# Designing a minibinder against PorP/SprF

A loop phenylalanine stands out at this site on the type IX secretion system membrane protein PorP/SprF from Cytophagales. The starting design, a 94-residue helical minibinder, meets its ring from both the first and last helices. All structures and binding effects here are computed, and however plausible, none has been measured.

Target sequence: MRILRLLLCCLIPCAGFAGDDVFPIGARSWGMAHAIIAQSARESIVNNVAGIAALQDPAFFAAYHSYHGFDGLSTVAFGAVLPIKKELTSGFSVQRFGDKAYNELSMGIGVAHRINRVSLGIKVNYRQIAALTPSLSISRHAVVIEMGGLVQLSSSLYMGAHIYNLTQSGKSETDLQQIPTILRVGFMYSPSSVIRLSTELVKNTDDPMSLRYGLEYEVVPHLFLRTGFSTKPRIAHAGIGFNARNFSIDYALSSHTQLGISHHFTLAYRPLKEKKS

Starting design: MEDKEEKFFLDQFVSNPELMELVKKFFKKNPEIKFKIKNGEKLSEKEQEKLLKFFFKMKRKFARNLSSEESRILFYIFLKLVFKNFEKFEKIIQ

Folding the sequences together gives this model.
Amino acid sequence: MRILRLLLCCLIPCAGFAGDDVFPIGARSWGMAHAIIAQSARESIVNNVAGIAALQDPAFFAAYHSYHGFDGLSTVAFGAVLPIKKELTSGFSVQRFGDKAYNELSMGIGVAHRINRVSLGIKVNYRQIAALTPSLSISRHAVVIEMGGLVQLSSSLYMGAHIYNLTQSGKSETDLQQIPTILRVGFMYSPSSVIRLSTELVKNTDDPMSLRYGLEYEVVPHLFLRTGFSTKPRIAHAGIGFNARNFSIDYALSSHTQLGISHHFTLAYRPLKEKKS
Amino acid sequence: MEDKEEKFFLDQFVSNPELMELVKKFFKKNPEIKFKIKNGEKLSEKEQEKLLKFFFKMKRKFARNLSSEESRILFYIFLKLVFKNFEKFEKIIQ
Repeated sequence: MRILRLLLCCLIPCAGFAGDDVFPIGARSWGMAHAIIAQSARESIVNNVAGIAALQDPAFFAAYHSYHGFDGLSTVAFGAVLPIKKELTSGFSVQRFGDKAYNELSMGIGVAHRINRVSLGIKVNYRQIAALTPSLSISRHAVVIEMGGLVQLSSSLYMGAHIYNLTQSGKSETDLQQIPTILRVGFMYSPSSVIRLSTELVKNTDDPMSLRYGLEYEVVPHLFLRTGFSTKPRIAHAGIGFNARNFSIDYALSSHTQLGISHHFTLAYRPLKEKKS
Repeated sequence: MEDKEEKFFLDQFVSNPELMELVKKFFKKNPEIKFKIKNGEKLSEKEQEKLLKFFFKMKRKFARNLSSEESRILFYIFLKLVFKNFEKFEKIIQ
């Protein structure tokens, strides 16, 4: 049965159901209502690939997201950013949503380059949807291309843009849902070294526009508080984070009026070279 | 099935007669699929494709008034209900 399922996956390369966009990854991102398109962070490999270009050190992260208290509704993710040389960085990510009965997998490799104040990136993802029940045993897959941009407009202001599913595929004869094209544009303003304000506009081809707002405040060195709000759906977010030299830990809550509270966790590791004095 | 999951699902279906009719019509036109799901029998490849087309049509209808996150969660609940508790599902769409 496993061999047959693998063969079926190989035989249906382009006509399968791929699902929607992936969930945003990272508790910091969730704590800021996902208004993070204009930010440069290790999680940018999933959220806006252009944001990894300026990263100078390798970084790894693992994230866990539990949605609304529903059993089996969770995401586990892992990612890494690996600088190739100054201003040129590659990365990869893996994330899996769901449980044994239904799950969505996304795996991708991306690269980003910064020239002066402008960063551009591209990421290629493999998406797989699997449903396994007594009556249904099916697997579908697709390839999704993402592109992103990040521009430093001033010393304290950044602008980001991102497109998910750049190559819109036509409808399959199975009438399966096509992966939507998602456009995101946003800004991040840092009026000081301890405050970040972010906003983001999101347009999914199938959804109304959504506005997202985020605030991050470094209360004391290494300790961060976060809050955010989105308009569609209306969700309030709060988060806390701790950044040491070699690791960080982030946690966030999201409150949906109908679906309940979600919990988000991220652990990250940054191997740093020994500093010479 | 959790009471919160059932309540969210009910709110979407009760408030949308089009969705209820779509579900009723599908299972009325496909009694073999209905029978196999109720008995836990494996669907043929053709039957699985037909069922998947129906599920994605339903997901598209859910998405009219919901975000992508909400519609994906509702779709997951719908799958769970249909395949793990079909008796409760039938009671809901009755």

Each round alters the working design, the best so far, and is compared with it. Changed residues belong to the binder, and the partners they touch belong to the target.

## Round 1: Phe8Met, Leu52Tyr, Ser67Gln, Phe75Ser

Phe8 in helix 1 rests on Leu259, Leu52 in helix 4 on Ile138, loop residue Ser67 on Pro233, and Phe75 in helix 5 on Tyr102. Predicted binding is sharply reduced, and the changes are dropped. No reliable complex emerges, though losing aromatic rings at the interface is a plausible cause.

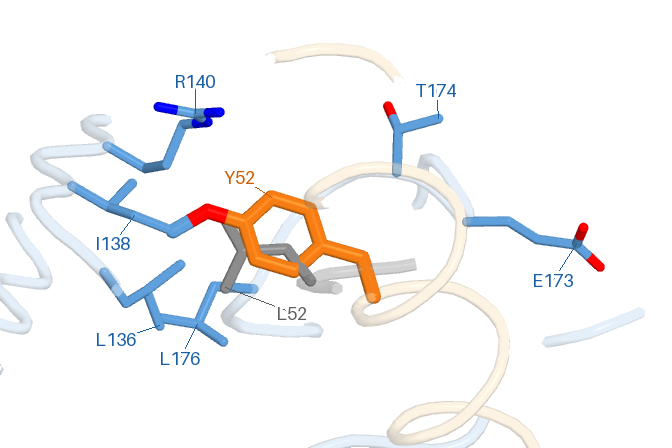
Leu52Tyr near Leu136, Ile138 and Arg140, with the old side chain gray, the new one orange and target residues blue. In every panel, a dashed line is a polar contact in that particular model; the discussion ignores those that don't recur across predictions.

## Round 2: Ile37Val, Ser67Ile, Lys80His

Ile37 in helix 3 grazes Ser135, Ser67 meets Pro233, and Lys80 in helix 5 brushes Asp71. The variant ranks worse and is set aside. Ile67 adds Lys232 and His80 hydrogen-bonds to Asp99, but the binder's Gln48 and Glu49 lose their bonds to the target's Ser137 and Arg140, which may outweigh those gains.

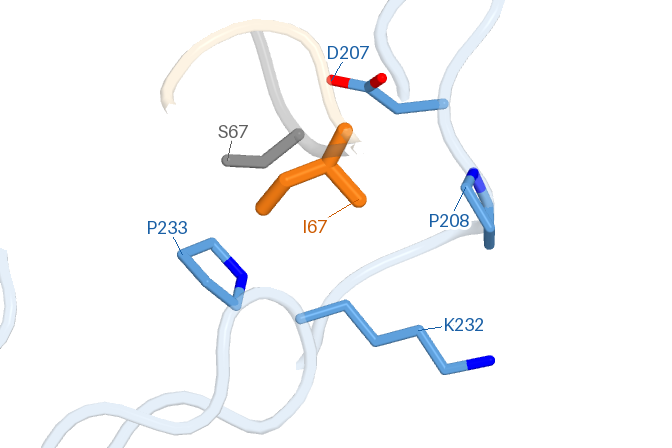
Ser67Ile beside Lys232 and Pro233.

## Round 3: Glu45Ala, Arg72Gly

Glu45 in helix 4 has no lasting partner. Arg72 in helix 5 bonds to the Asp21 backbone, lies against Phe23 and forms a salt bridge with Glu104. Predicted affinity falls, so neither change stays. The binder cannot be placed confidently; glycine probably both removes an anchor and loosens the helix.

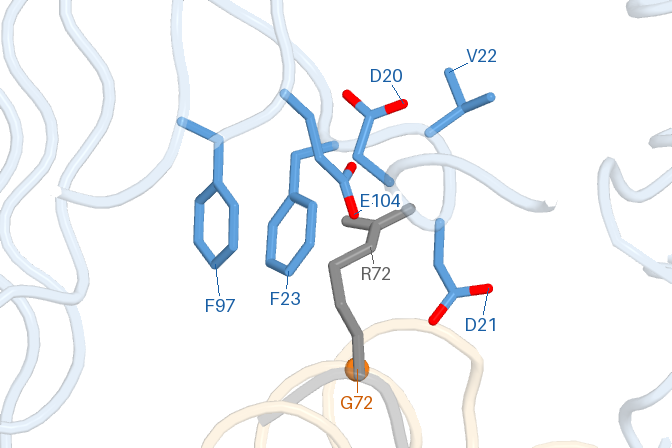
Arg72Gly near Asp21, Phe23 and Glu104.

## Round 4: Gln48Ser, Glu49Trp, Ser68Trp, Ser71Pro

In helix 4, Gln48 touches Leu136 and bonds to the Ser137 backbone, while Glu49 pairs with Arg140 and touches Thr174. In helix 5, Ser68 bonds through its backbone to Asp207, and Ser71 has no regular partner. This is a predicted loss, and all are discarded. Ser48 and Trp68 hardly reach the target, and Trp49 lies against Arg140 and Leu176 without a salt bridge. The missing polar bonds may be responsible.

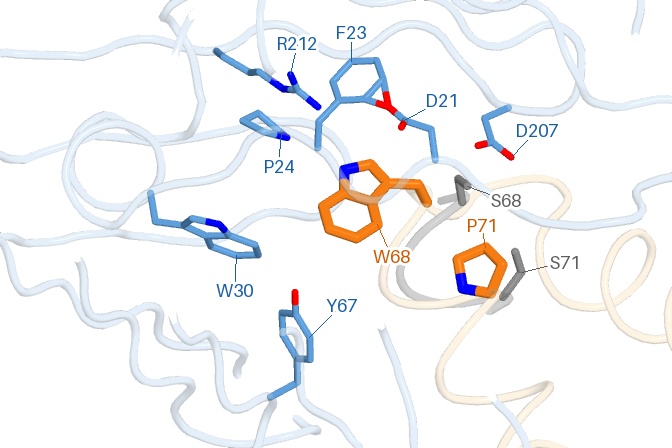
Ser68Trp and Ser71Pro near Asp21, Phe23 and Asp207.

## Round 5: Glu45Ile, Gln48Phe

Glu45 makes no sustained contact, whereas Gln48 holds Leu136 and the Ser137 backbone. The pair ranks far worse and is rejected. There is no trustworthy pose to inspect, but a phenylalanine side chain cannot supply glutamine's hydrogen bond.

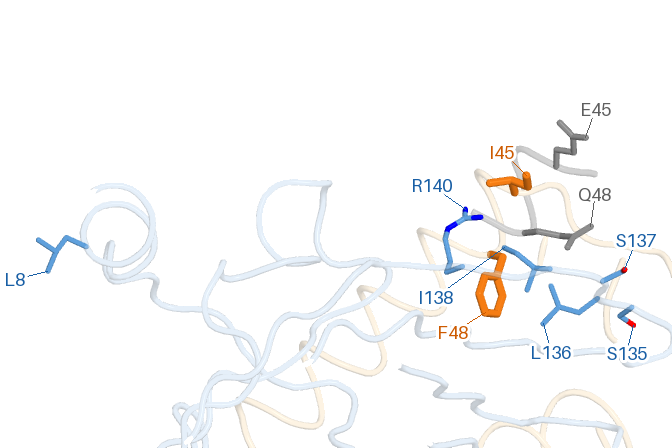
Gln48Phe and Glu45Ile near Leu136, Ser137 and Ile138.

## Round 6: Leu52Phe, Phe56Met, Glu70Thr, Leu79Phe

Leu52 touches Ile138, and its helix neighbor Phe56 touches Leu176 and Gln177. In helix 5, Glu70 meets Pro233 and bonds to His256, while Leu79 rests on Tyr102. Predicted binding is improved, and all four enter the working design.

Phe52 spans Ile129, Ile138, Arg140 and Leu176, and Phe79 covers Ala101, Tyr102, Ala131 and Thr133. Met56 retains Leu176, and Thr70 the His256 bond. Broader coverage of largely nonpolar surface probably helps, although no change is isolated. The similar Tyr52 of round 1 may have suffered from its hydroxyl or its companion changes.

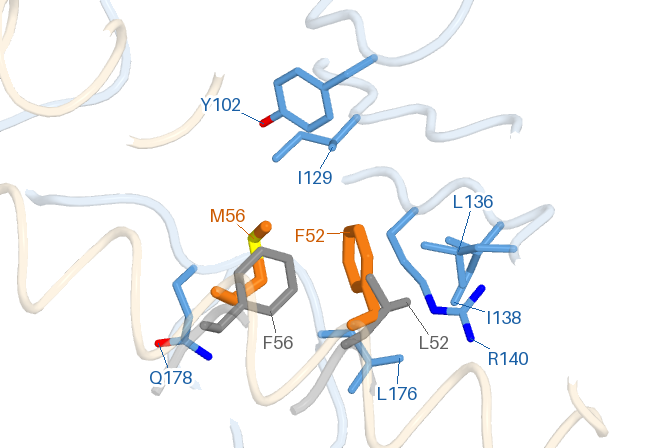
Leu52Phe and Phe56Met among Ile129, Ile138, Arg140 and Leu176.

## Round 7: Tyr76Trp, Lys80His

Tyr76 in helix 5 lies against Gly72, Leu73 and Asp99, bonding to Asp99 and the Asp71 backbone. Lys80 now has no stable partner. Predicted affinity rises, and both are kept. Trp76 reaches Phe70 while retaining Leu73 and the Asp99 bond, and His80 also bonds to Asp99. Indole seems well suited here, offering a broad face and a hydrogen-bond donor. His80 also appeared in round 2's loss, so its own contribution is uncertain.

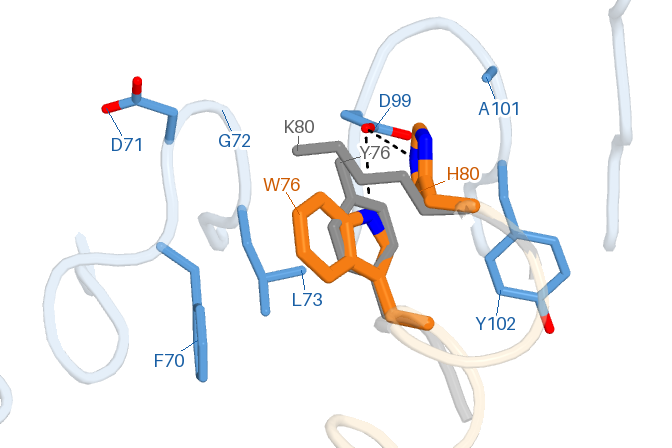
Tyr76Trp and Lys80His beside Phe70, Leu73 and Asp99.

## Round 8: Gln12Thr, Ala63Tyr, Ser68Trp, Phe75Val

Gln12 in helix 1 skims Gln258, and Ala63 in helix 4 touches Ala18. Ser68 now meets Gly19, and Phe75 rests on Tyr102. A large predicted loss follows, and nothing is adopted. The binder shifts: Trp68 finds a patch including Val22, Phe23 and Arg127, and Val75 still touches Tyr102, but Thr12 and Tyr63 lack steady partners. The bonds to the target's Ser137 and Arg140 disappear, suggesting that added bulk displaces the binder.

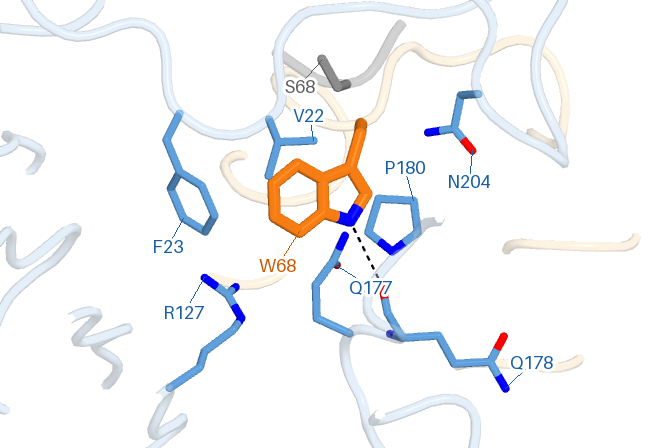
Ser68Trp near Val22, Phe23, Arg127 and Pro180.

## Round 9: Asp3Ser, Glu5Pro, Ser68Pro

Asp3, in the opening loop, has no persistent contact; Glu5 in helix 1 touches Phe70, and Ser68 touches Gly19. The trio ranks better and is carried forward. Ser3 brushes Phe70, Pro5 meets Phe70 and Leu259, and Pro68 meets Asp20 and Phe23. The binder's Lys4 trades its backbone partner from the target's His68 to Thr257. Both prolines sit near helix starts, where their rings may add packing without disrupting the fold.

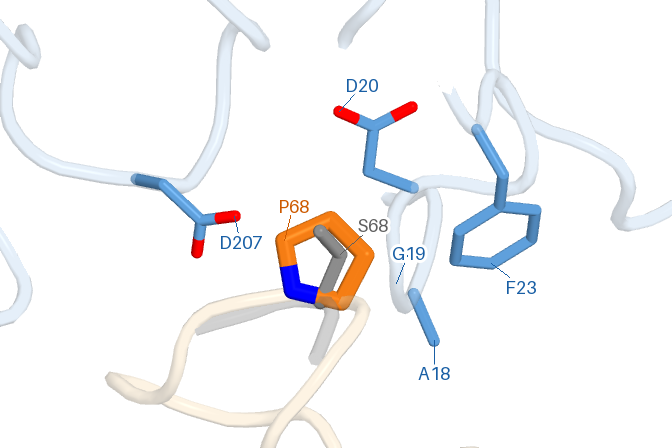
Ser68Pro beside Gly19, Asp20 and Phe23.

## Round 10: Phe8Tyr, Gly40Gln, Phe83Asn

Phe8 now contacts Gln258 and Leu259, loop residue Gly40 grazes Pro134 and Ser135, and Phe83 in helix 5 covers Thr133 and Leu136. Predicted binding is essentially unchanged, so the working design stands. Tyr8 keeps the same partners, Gln40 rests on Pro134, and Asn83 retains only Thr133. Small gains and losses may cancel.

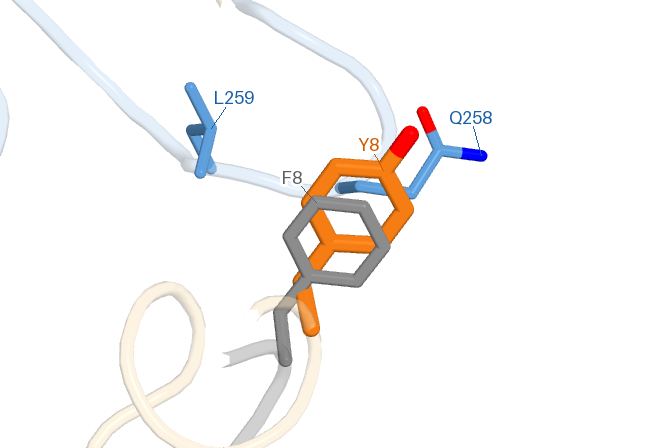
Phe8Tyr beside Gln258 and Leu259.

## Round 11: Gln48Arg, Met56Gln, Arg72His

Gln48 holds Leu136 and the Ser137 backbone, and Met56 now touches Ile129. Arg72 lies against Phe23 and Phe97 while pairing with Glu104. Predicted affinity falls steeply, and the set is dropped. Arg48 loses the Ser137 bond, Gln56 scarcely meets Ile129, and His72 replaces the salt bridge with a hydrogen bond. Any of these could contribute.

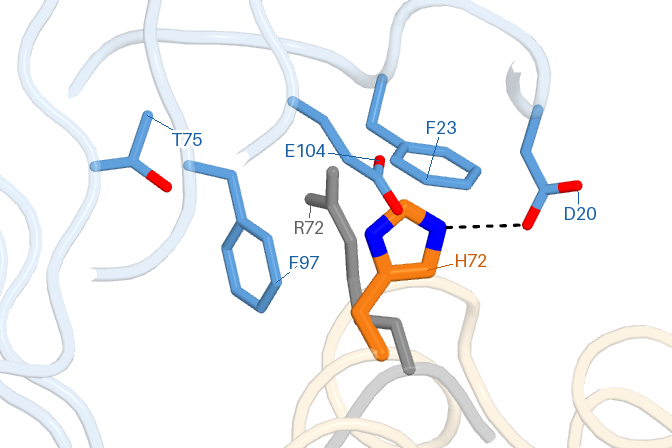
Arg72His among Phe23, Phe97 and Glu104.

## Round 12: Glu41Thr, Phe75Ala

Loop residue Glu41 bonds through its backbone to Ser135, and Phe75 lies on Tyr102. The result ranks far worse and is not kept. Thr41 preserves its bond, whereas Ala75 loses touch with the target. The missing ring is the likelier cause, consistent with the large losses accompanying serine and valine there.

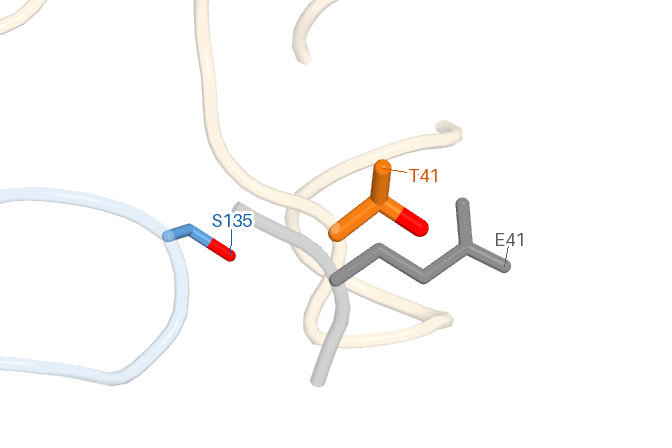
Glu41Thr beside Ser135.

## Round 13: Phe8Met, Arg72Ala, Ile73Glu, Phe83Trp

Phe8 touches Gln258 and Leu259, Arg72 bridges to Glu104, and Phe83 covers Thr133 and Leu136. Ile73 in helix 5 nestles among Tyr67, His68, Phe97 and Leu259. Predicted binding is greatly reduced, and all are discarded. Met8 and Trp83 keep their partners, but Ala72 has no salt bridge. Glu73 bonds to His68 yet brings charge into largely nonpolar surroundings, probably another cost.

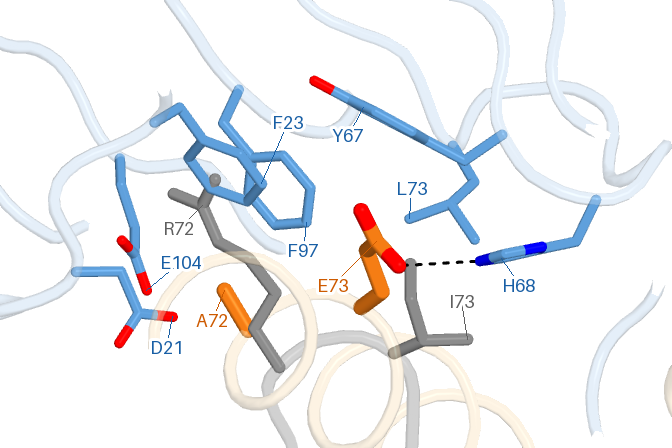
Ile73Glu and Arg72Ala near Tyr67, His68, Phe97 and Glu104.

## Round 14: Lys4Arg, Arg60Trp

Lys4 in helix 1 bonds to the Thr257 backbone and touches Gln258; Arg60 in helix 4 meets Ala18 and Gln178. The pair ranks about level, leaving the working design as it is. Arg4 keeps the bond and adds Leu259 and Gly260, while Trp60 exchanges Ala18 for Glu173. Both positions appear to tolerate another large side chain.

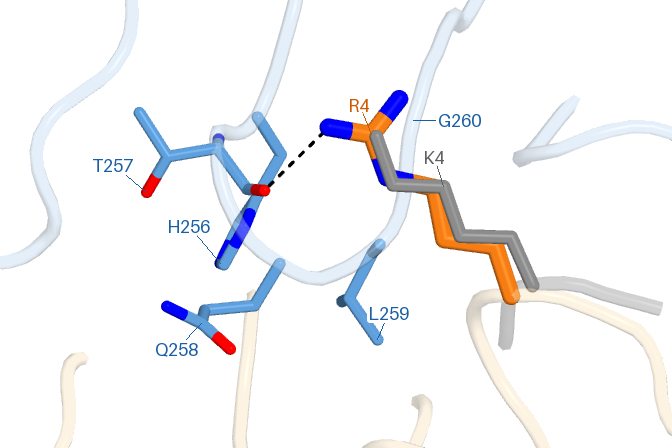
Lys4Arg beside Thr257, Gln258, Leu259 and Gly260.

## Round 15: Phe8Leu, Leu43Lys

Phe8 rests on Gln258 and Leu259. Loop residue Leu43 lies against Ser135, their backbones hydrogen-bonded. The predicted loss is large, and neither survives. Leu8 keeps its partners and Lys43 bonds to Ser135, but the backbone pairing goes, as does the bond from the binder's Lys36. A disturbed grip on this target loop may explain the loss, though the smaller Leu8 could contribute.

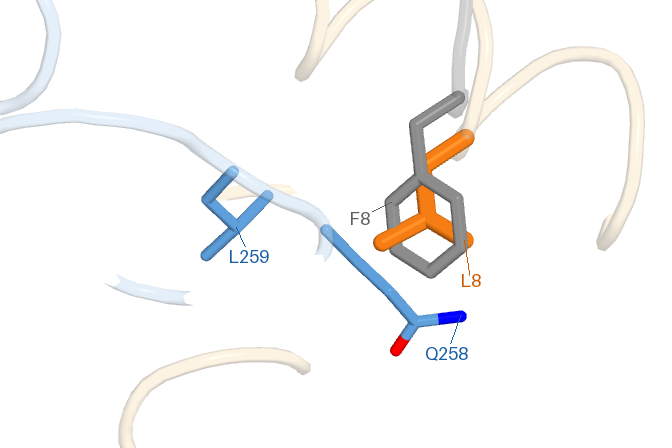
Phe8Leu beside Gln258 and Leu259.

## Round 16: Phe8Tyr, Ser67Gly, Pro68Gly

Phe8 meets Gln258 and Leu259, Ser67 meets Pro233, and Pro68 meets Asp20 and Phe23. Predicted affinity holds about steady, and the changes are left out. Tyr8 extends to His256, while the glycines barely reach the target. Proline at 68 therefore seems dispensable, at least in this combination.

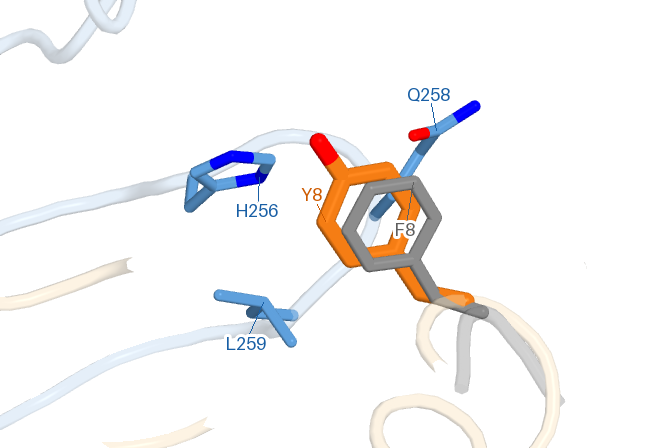
Phe8Tyr beside His256, Gln258 and Leu259.

## Round 17: Ile37Pro, Phe83Leu

Ile37 just brushes Ser135, and Phe83 covers Thr133 and Leu136. This variant ranks far worse and is rejected. No dependable pose is found. Since asparagine at 83 was tolerated in round 10, proline distorting helix 3 is the more plausible cause.

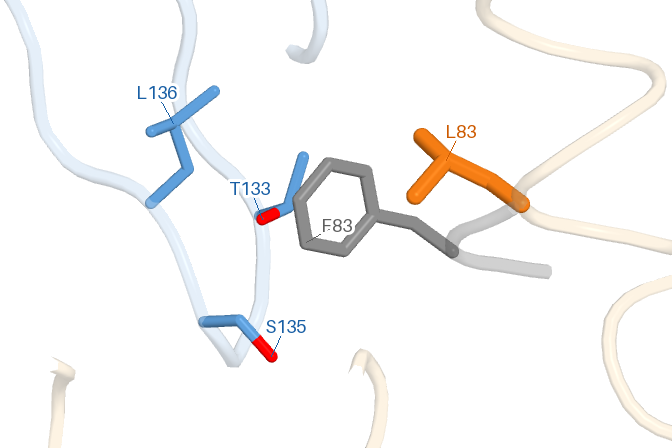
Phe83Leu near Thr133, Ser135 and Leu136.

## The resulting design

The best design comes from round 9 and includes the changes from rounds 6 and 7. It ranks far better than the start, with a confidently predicted interface.

Final sequence: MESKPEKFFLDQFVSNPELMELVKKFFKKNPEIKFKIKNGEKLSEKEQEKLFKFFMKMKRKFARNLSPETSRILFWIFFHLVFKNFEKFEKIIQ

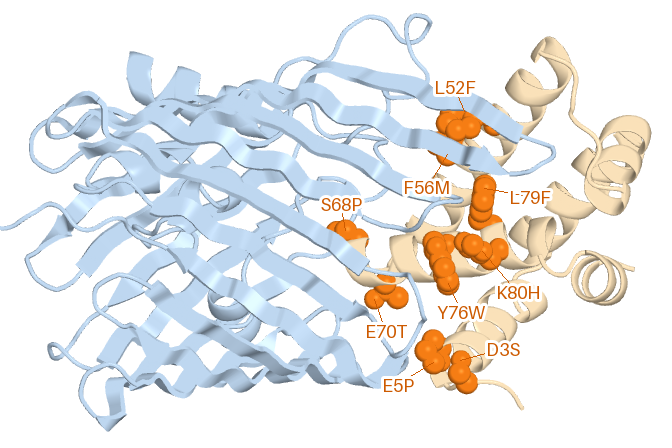
The final complex, with the target pale blue, the binder pale orange and side chains that differ from the start as orange spheres.

## What this target wants

Although changes were always tested in groups, the predictions favor broad aromatic coverage: binder Phe52 over the target's Ile129 and Ile138, Phe75 and Phe79 against Tyr102, and Trp76 against Phe70 and Leu73. They also favor phenylalanine or tyrosine at binder position 8, nonpolar Ile73, and compact residues at 5 and 68.

The favored polar anchors run from binder Arg72 to target Glu104, Gln48 to the Ser137 backbone, Glu49 to Arg140, Trp76 and His80 to Asp99, and the Leu43 backbone to Ser135. On the binder, predicted losses argue against replacing Arg72 or Gln48, shrinking Phe75, or introducing charge at 43 or 73, tryptophan at 68 or proline at 37.